Target, a NACHT-NTPase and P-loop NTPases N-terminal domain-containing protein from Pleosporales: MEALSGVASGMAVASLSIQLIDSIETIKTFVRNVKDAQQELERLVDLLERLEALLEDVRALMERQTSLQSEHFPMPSMTIFKCLKSCEKTLEPLHAIVDKYTPAPSKVGTRMDKLKTGLRFSLKAKDVKDFETRIEREIGFLHASLGANCGAIL

Starting design, a 68-residue minibinder: SARKEFKIFFMYLKRYAKGGYDEEFLKRKLRELLEMNLEEAESEEEAEEYRKLYKKYLKKLEEVFKNQ

Here is the predicted structure of the unmutated complex.
């Protein structure tokens, strides 16, 4: 109920978390289908999976709060929403690359499209490292934000 | 994206409408989503996109209640 000056809507946080989880799954599915890229992108996928797990924790907490009308569960701060927006901006360029090179859903696994995707997905190793660094930073921010929120309860 | 954020949020609004929450409450929640995104918007273009999406989904929400 707070004055919106530092308090976020649990429903908005939950829905944004779902959006980010969906984006991560799309990216992971693409990466798993890129021919000969598994070793080069292994850390990126691992970091995405770690971020996804945190986002699922956020989503579950916010849905529980909303469902229970959580008198015993503190409302989330805008800090969590800001962290989720930062995650969105970090994932956006990667998702855009995936959308550009993803074949139509009815053609999942076509041999020619996979080869072209692998050829067209020619990110420099520096660019992959940049994504990994940014995602690792987002994991740290979100984890700290969740810890601070839970610590306020304790 | 802004479009996907509002689309997913509207799915929540429809679920709550089926659960018996009234139109004024849900309109307030949609307004809160707009205000939170405007606070985080980094450009006039981004803010304007949020306002357009808000207007679009406000109309859709009103349509949900007209079909009662």
């Amino acid at each position: 109920m707070e004055a919106l000056s530092g308090v976020a809507s649990g429903m908005a946080v939950a829905s944004l978390s779902i959006q980010l989880i969906d984006s991560i799954e799309t990216i992971k599915t693409f990466v798993r289908n890129v021919k000969d890229a598994q070793q080069e992108l292994e850390r990126l996928v691992d970091l995405l999976e770690r971020l996804e797990a945190l986002l699922e924790d956020v989503r579950a907490l916010m849905e529980r709060q909303t469902s229970l009308q959580s008198e015993h569960f503190p409302m989330p701060s805008m800090t969590i929403f800001k962290c989720l927006k930062s995650c969105e901006k970090t994932l956006e360029p990667l998702h855009a690359i995936v959308d550009k090179y993803t074949p139509a859903p009815s053609k999942v696994g076509t041999r020619m499209d996979k080869l072209k995707t692998g050829l067209r997905f020619s990110l420099k190793a520096k660019d992959v490292k940049d994504f990994e660094t940014r995602i690792e930073r987002e994991i740290g921010f979100l984890h700290a934000s969740l810890g601070a929120n839970c610590g306020a309860i304790l | 994206s802004a479009r996907k954020e509002f689309k997913i949020f509207f799915m929540y609004l429809k679920r709550y409408a089926k659960g018996g929450y009234d139109e004024e409450f849900l309109k307030r929640k949609l307004r809160e989503l707009l205000e939170m995104n405007l606070e985080e918007a980094e450009s006039e273009e981004e803010a304007e996109e949020y306002r357009k999406l808000y207007k679009k989904y406000l109309k859709k929400l009103e349509e949900v209640f007209k079909n009662q």

The site is mostly helical. In the starting model, binder helices 1 and 2 cover a largely nonpolar stretch around target Ala8, Met11 and Ala12, extending to Met78 and Phe81. Charged target residues, including Asp22, Glu63, Lys85 and Lys89, border this patch. All structures and binding effects here are computed and would need testing in the lab.

## Variant 1: L13E and Y50N

Together, L13E and Y50N are predicted to be very damaging. Binder Leu13 only grazes target Met11, while Tyr50 hydrogen-bonds to target Lys85. The variant cannot be placed reliably, but a charge beside methionine and an asparagine too short to reach the lysine are plausible causes.

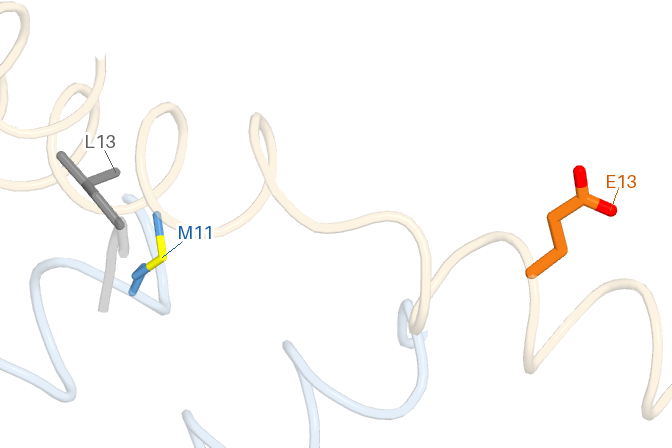
L13E near target Met11, laid onto the earlier pose, with the old side chain gray, the new one orange and target residues blue. In every panel, a dashed line is a polar contact in that particular model; only those that persist from model to model count as bonds in the text.

## Variant 2: F9V and K29R

With F9V and K29R, predicted affinity is much lower. Binder Phe9 originally rests against target Met11, Ala12 and Ser15, and Lys29 also touches Met11. No dependable pose emerges. Valine probably fills too little of the ring's space, though arginine may contribute.

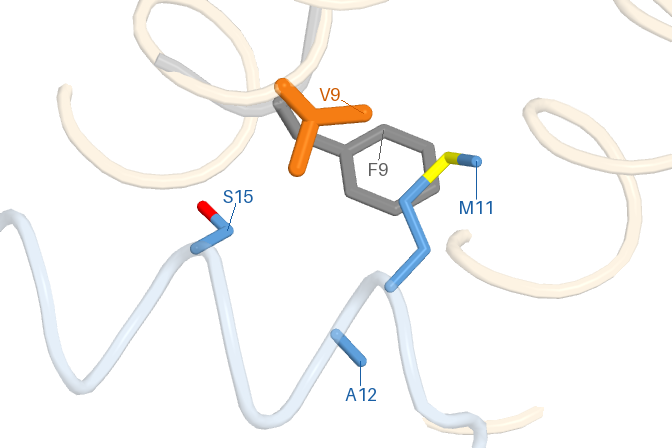
F9V with target Met11, Ala12 and Ser15.

## Variant 3: N37T and E40D

The pair N37T and E40D comes out far behind in the prediction. Binder Asn37 had touched target Phe81 and hydrogen-bonded to Lys85, while Glu40 lay along target Phe81, Lys82 and Lys85. The new binding mode is uncertain, but both replacements stay polar while losing reach, which may matter here.

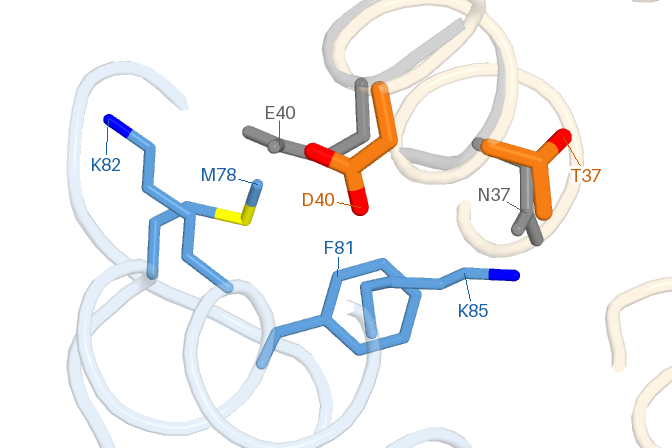
N37T and E40D laid onto the earlier pose, with target Met78, Phe81, Lys82 and Lys85.

## Variant 4: K4Q and E42Y

Combining K4Q with E42Y is expected to hurt badly. The mutations remove salt bridges at opposite ends of the site, from binder Lys4 to target Asp22 and from binder Glu42 to target Lys89. The model finds no convincing arrangement, and neither mutation can be blamed alone.

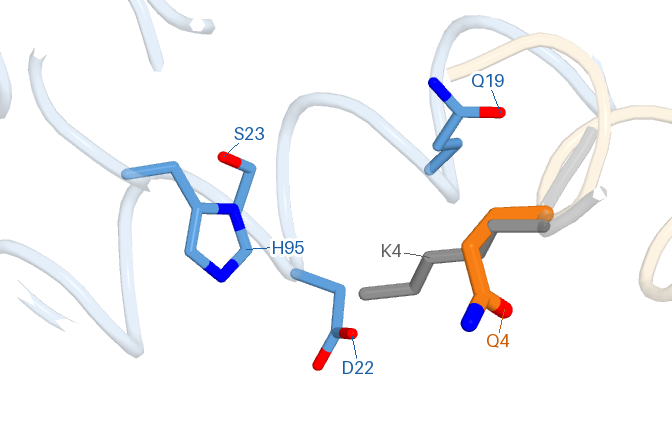
K4Q laid onto the earlier pose, with target Gln19, Asp22, Ser23 and His95.

## Variant 5: F25I and K29Y

F25I with K29Y is predicted to be advantageous. Where binder Lys29 touched only target Met11, tyrosine spreads across Leu4, Val7, Ala8 and Met11. An aromatic ring seems well suited to that nonpolar surface. Binder Ile25 brushes target Leu4, where Phe25 had no steady contact, and binder Arg28 reaches it too, although binder Tyr16 leaves target Thr66. Both mutations enter the running best.

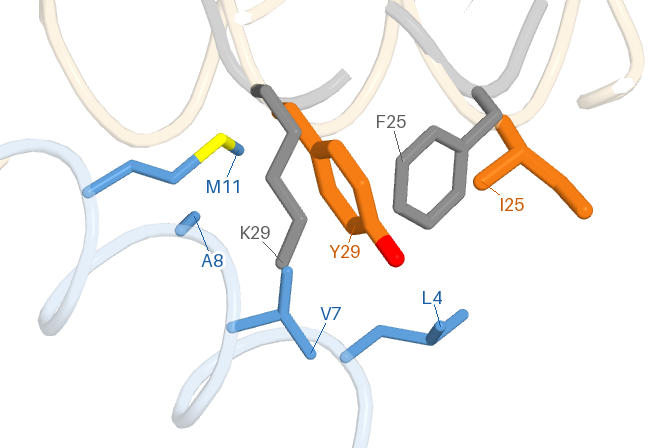
K29Y and F25I with target Leu4, Val7, Ala8 and Met11.

## Variant 6: Y29W and E40D

Y29W and E40D are predicted to destabilize the complex substantially. Tryptophan keeps most of the tyrosine's contacts, trading target Leu4 for a hydrogen bond to Ser5. Binder Asp40 retains target Lys85 but loses Met78, Phe81 and Lys82. E40D also appeared in variant 3, suggesting that glutamate's extra carbon matters, though it is never tested alone.

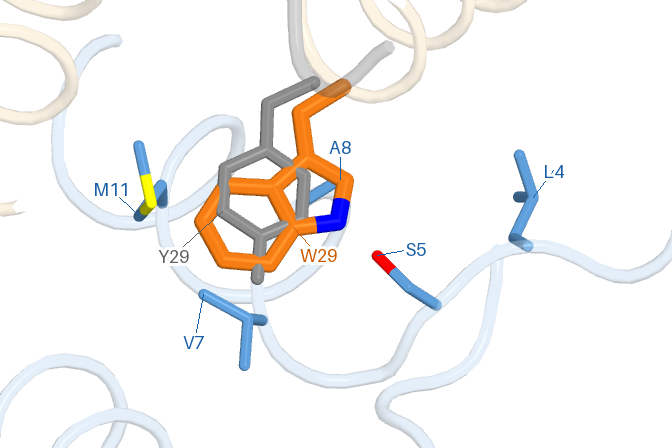
Y29W with target Leu4, Ser5, Val7, Ala8 and Met11.

## Variant 7: Y29K and M36F

Predicted affinity is far lower with Y29K and M36F. The restored binder lysine only skims target Ser9 and Met11, giving up the tyrosine's broad coverage. Binder Phe36 keeps methionine's partners and adds target Ala8, but binder Asn37 and Glu40 lose target Phe81. Removing the tyrosine probably costs something, and the rigid new ring may also displace its neighbors.

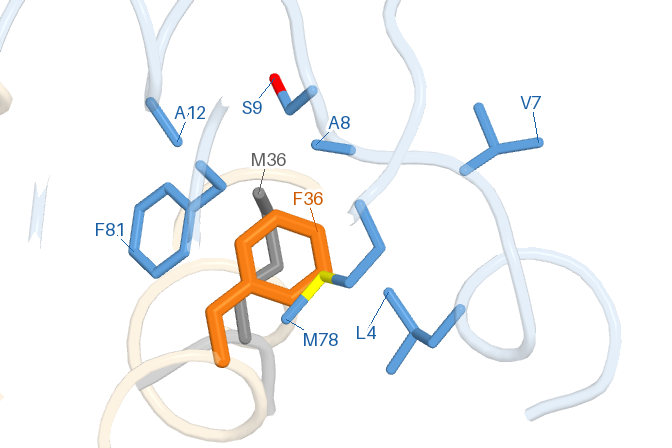
M36F with target Leu4, Val7, Ala8, Ser9, Ala12, Met78 and Phe81.

## Variant 8: Y12I and E32T

The variant carrying Y12I and E32T comes out behind in the prediction. Binder Tyr12 spans target Met11, Ala14, Ser15 and Ile18 and hydrogen-bonds to Glu63, whereas isoleucine reaches only Met11. Binder Thr32 touches target Leu4 and Ala8 but loses glutamate's hydrogen bond to Ser5. Both shorter side chains give up polar anchors, a likely cost.

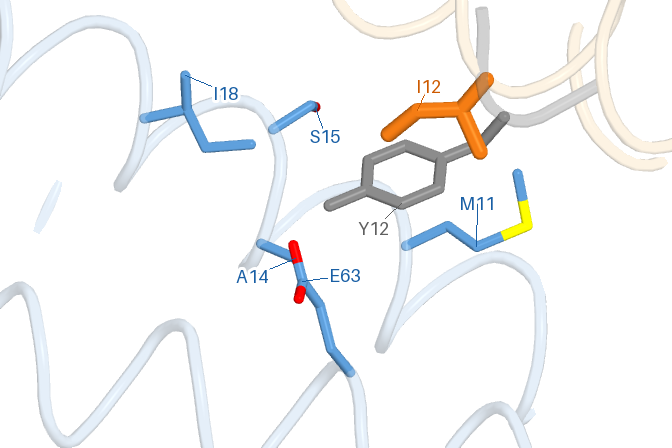
Y12I with target Met11, Ala14, Ser15, Ile18 and Glu63.

## Variant 9: I8Y and F9R

I8Y plus F9R is expected to hurt severely. Binder Ile8 had fitted against target Ser15, Ile18 and Gln19, with Phe9 over target Met11 and Ala12. The variant's position is unresolved. Tyrosine may crowd the helix, and arginine would bring charge onto a nonpolar patch.

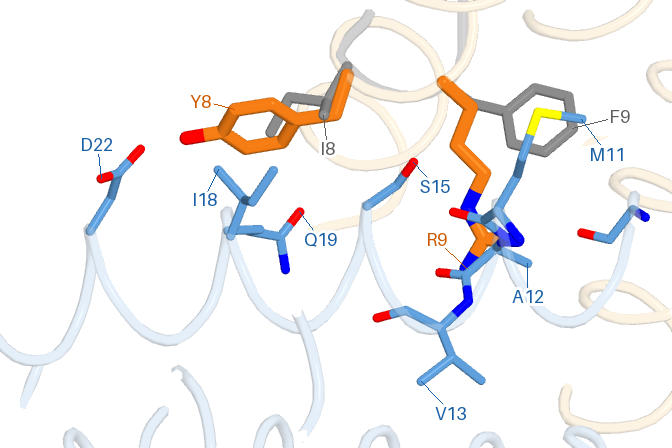
F9R and I8Y laid onto the earlier pose, with target Ala8, Met11, Ala12, Ser15, Ile18 and Gln19 among the residues drawn.

## Variant 10: E5Q and E39R

With E5Q and E39R, the design comes out ahead in the prediction. Binder Gln5 gives up glutamate's salt bridge to target Lys85 and a backbone hydrogen bond to Gln19, but keeps Leu16 and adds Ser15. Binder Arg39 touches target Met78, as glutamate did, and binder Glu32 gains a hydrogen bond to the backbone of target Ser5. A neutral amide may sit more comfortably beside leucine, although the contacts do not single out a cause. The running best takes both mutations.

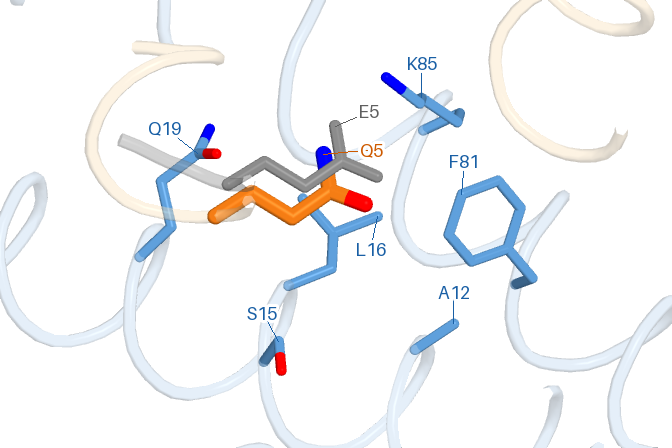
E5Q with target Ala12, Ser15, Leu16, Gln19, Phe81 and Lys85.

## Variant 11: Q5V and F9T

Q5V and F9T together are predicted to be highly damaging. Binder Val5 still touches target Ser15 and Leu16. Thr9 adds a hydrogen bond to target Ser15 but loses Ala12, and binder Asn37 no longer bonds to target Lys85. The new polar contact may be poor compensation for the missing ring.

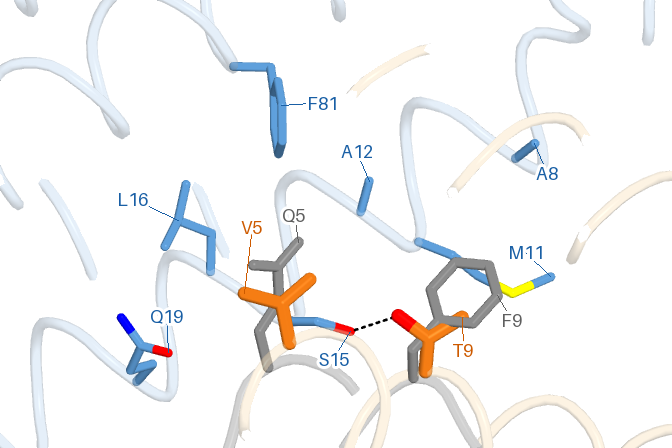
Q5V and F9T with target Ala8, Met11, Ala12, Ser15, Leu16, Gln19 and Phe81.

## Variant 12: F9V and E35M

Pairing F9V with E35M leaves predicted affinity much lower. Binder Val9 keeps target Met11 but loses Ala12 and the backbone hydrogen bond to Ser15, while binder Gln5 slips off target Leu16. E35M removes a like-charge pairing with target Glu2, which ought to be favorable, so suspicion again falls on shrinking Phe9.

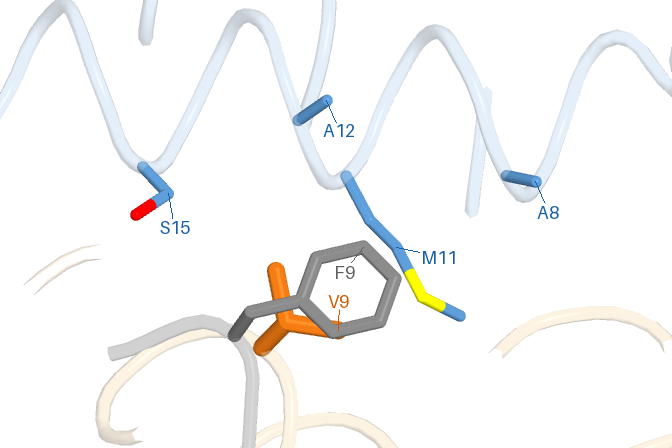
F9V with target Ala8, Met11, Ala12 and Ser15.

## Variant 13: K4I and G19Q

K4I and G19Q are predicted to stabilize the complex. Binder Ile4 touches target Gln19 and Asp22 just as lysine did, and the earlier salt bridge was already absent from the running best. Binder position 19 makes no steady target contact before or after. The contacts explain little, though replacing glycine could steady helix 1. Both mutations are carried forward.

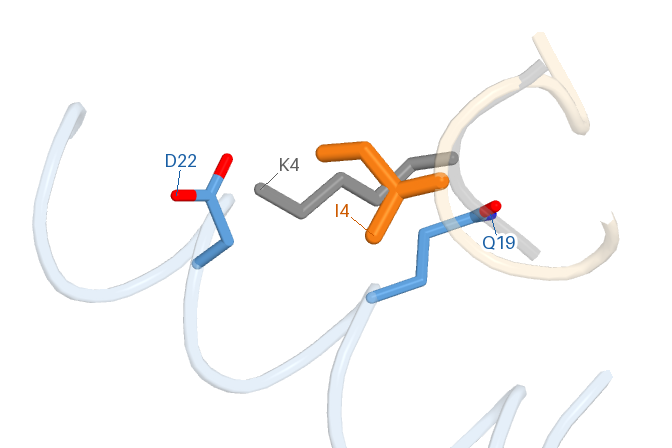
K4I with target Gln19 and Asp22.

## Variant 14: F9Q and Y12F

F9Q with Y12F falls far behind in the prediction. Binder Gln9 hydrogen-bonds to target Ser15 but loses Ala12, much as threonine did. Binder Phe12 preserves the ring's contacts yet lacks the hydroxyl that bonded to target Glu63. Either loss could account for the drop.

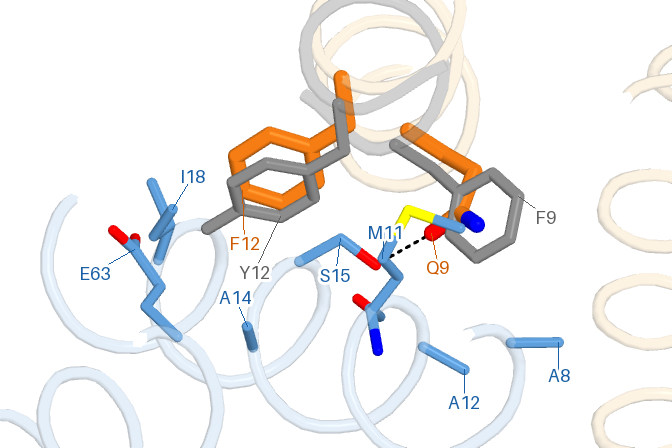
Y12F and F9Q with target Ala8, Met11, Ala12, Ala14, Ser15, Ile18 and Glu63.

## Variant 15: E32P and E46I

Introducing E32P and E46I is predicted to destabilize the complex sharply. Binder Pro32 keeps only target Ala8, losing Leu4 and the hydrogen bonds to Ser5, and proline may also distort helix 2. Binder Ile46 escapes the like charge of target Glu92 but forfeits a salt bridge to Lys89.

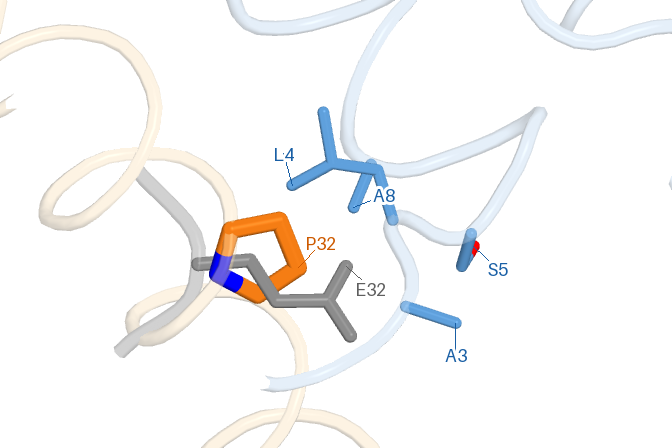
E32P with target Ala3, Leu4, Ser5 and Ala8.

## Variant 16: R28Y and N37L

R28Y and N37L are expected to hurt considerably. Binder position 28 has no steady target contact with either side chain. Binder Leu37 gains target Phe81 but cannot make asparagine's hydrogen bond to Lys85. Together with variant 3, this suggests that the amide is useful, though neither variant isolates it.

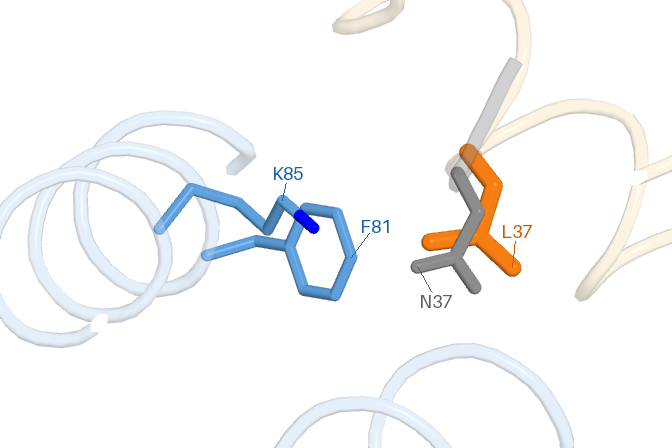
N37L with target Phe81 and Lys85.

## The final design

Variant 13 is the best overall, carrying K4I, E5Q, G19Q, F25I, K29Y and E39R. It comes out far ahead of the start in the prediction, with a confidently modelled interface.

Final sequence: SARIQFKIFFMYLKRYAKQGYDEEILKRYLRELLEMNLREAESEEEAEEYRKLYKKYLKKLEEVFKNQ

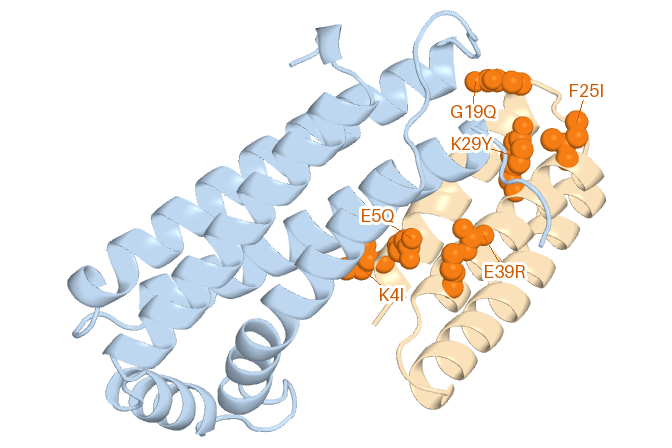
The final complex, with the target pale blue, the binder pale orange and side chains that differ from the start as orange spheres.

## What this target wants

The predictions favor aromatic coverage of the target's nonpolar stretch: binder Phe9 over target Met11 and Ala12, Tyr29 over Val7, Ala8 and Met11, and Tyr12 reaching onward to bond with Glu63. Binder Ile8 and flexible Met36 extend that coverage to target Ile18 and Phe81, while uncharged Ile4 and Gln5 are accommodated along the helix bearing target Leu16 and Gln19.

Around the rim, the models favor polar side chains with enough reach: binder Glu32 for target Ser5, Asn37 and Tyr50 for Lys85, Glu40 along Lys82 and Lys85, and Glu46 for Lys89.

Because the mutations came in pairs, individual effects remain inferences. Even so, the predictions argue against small or polar residues at binder position 9, shortening Glu40, putting proline in helix 2, and trading the rim's hydrogen bonds for nonpolar contact.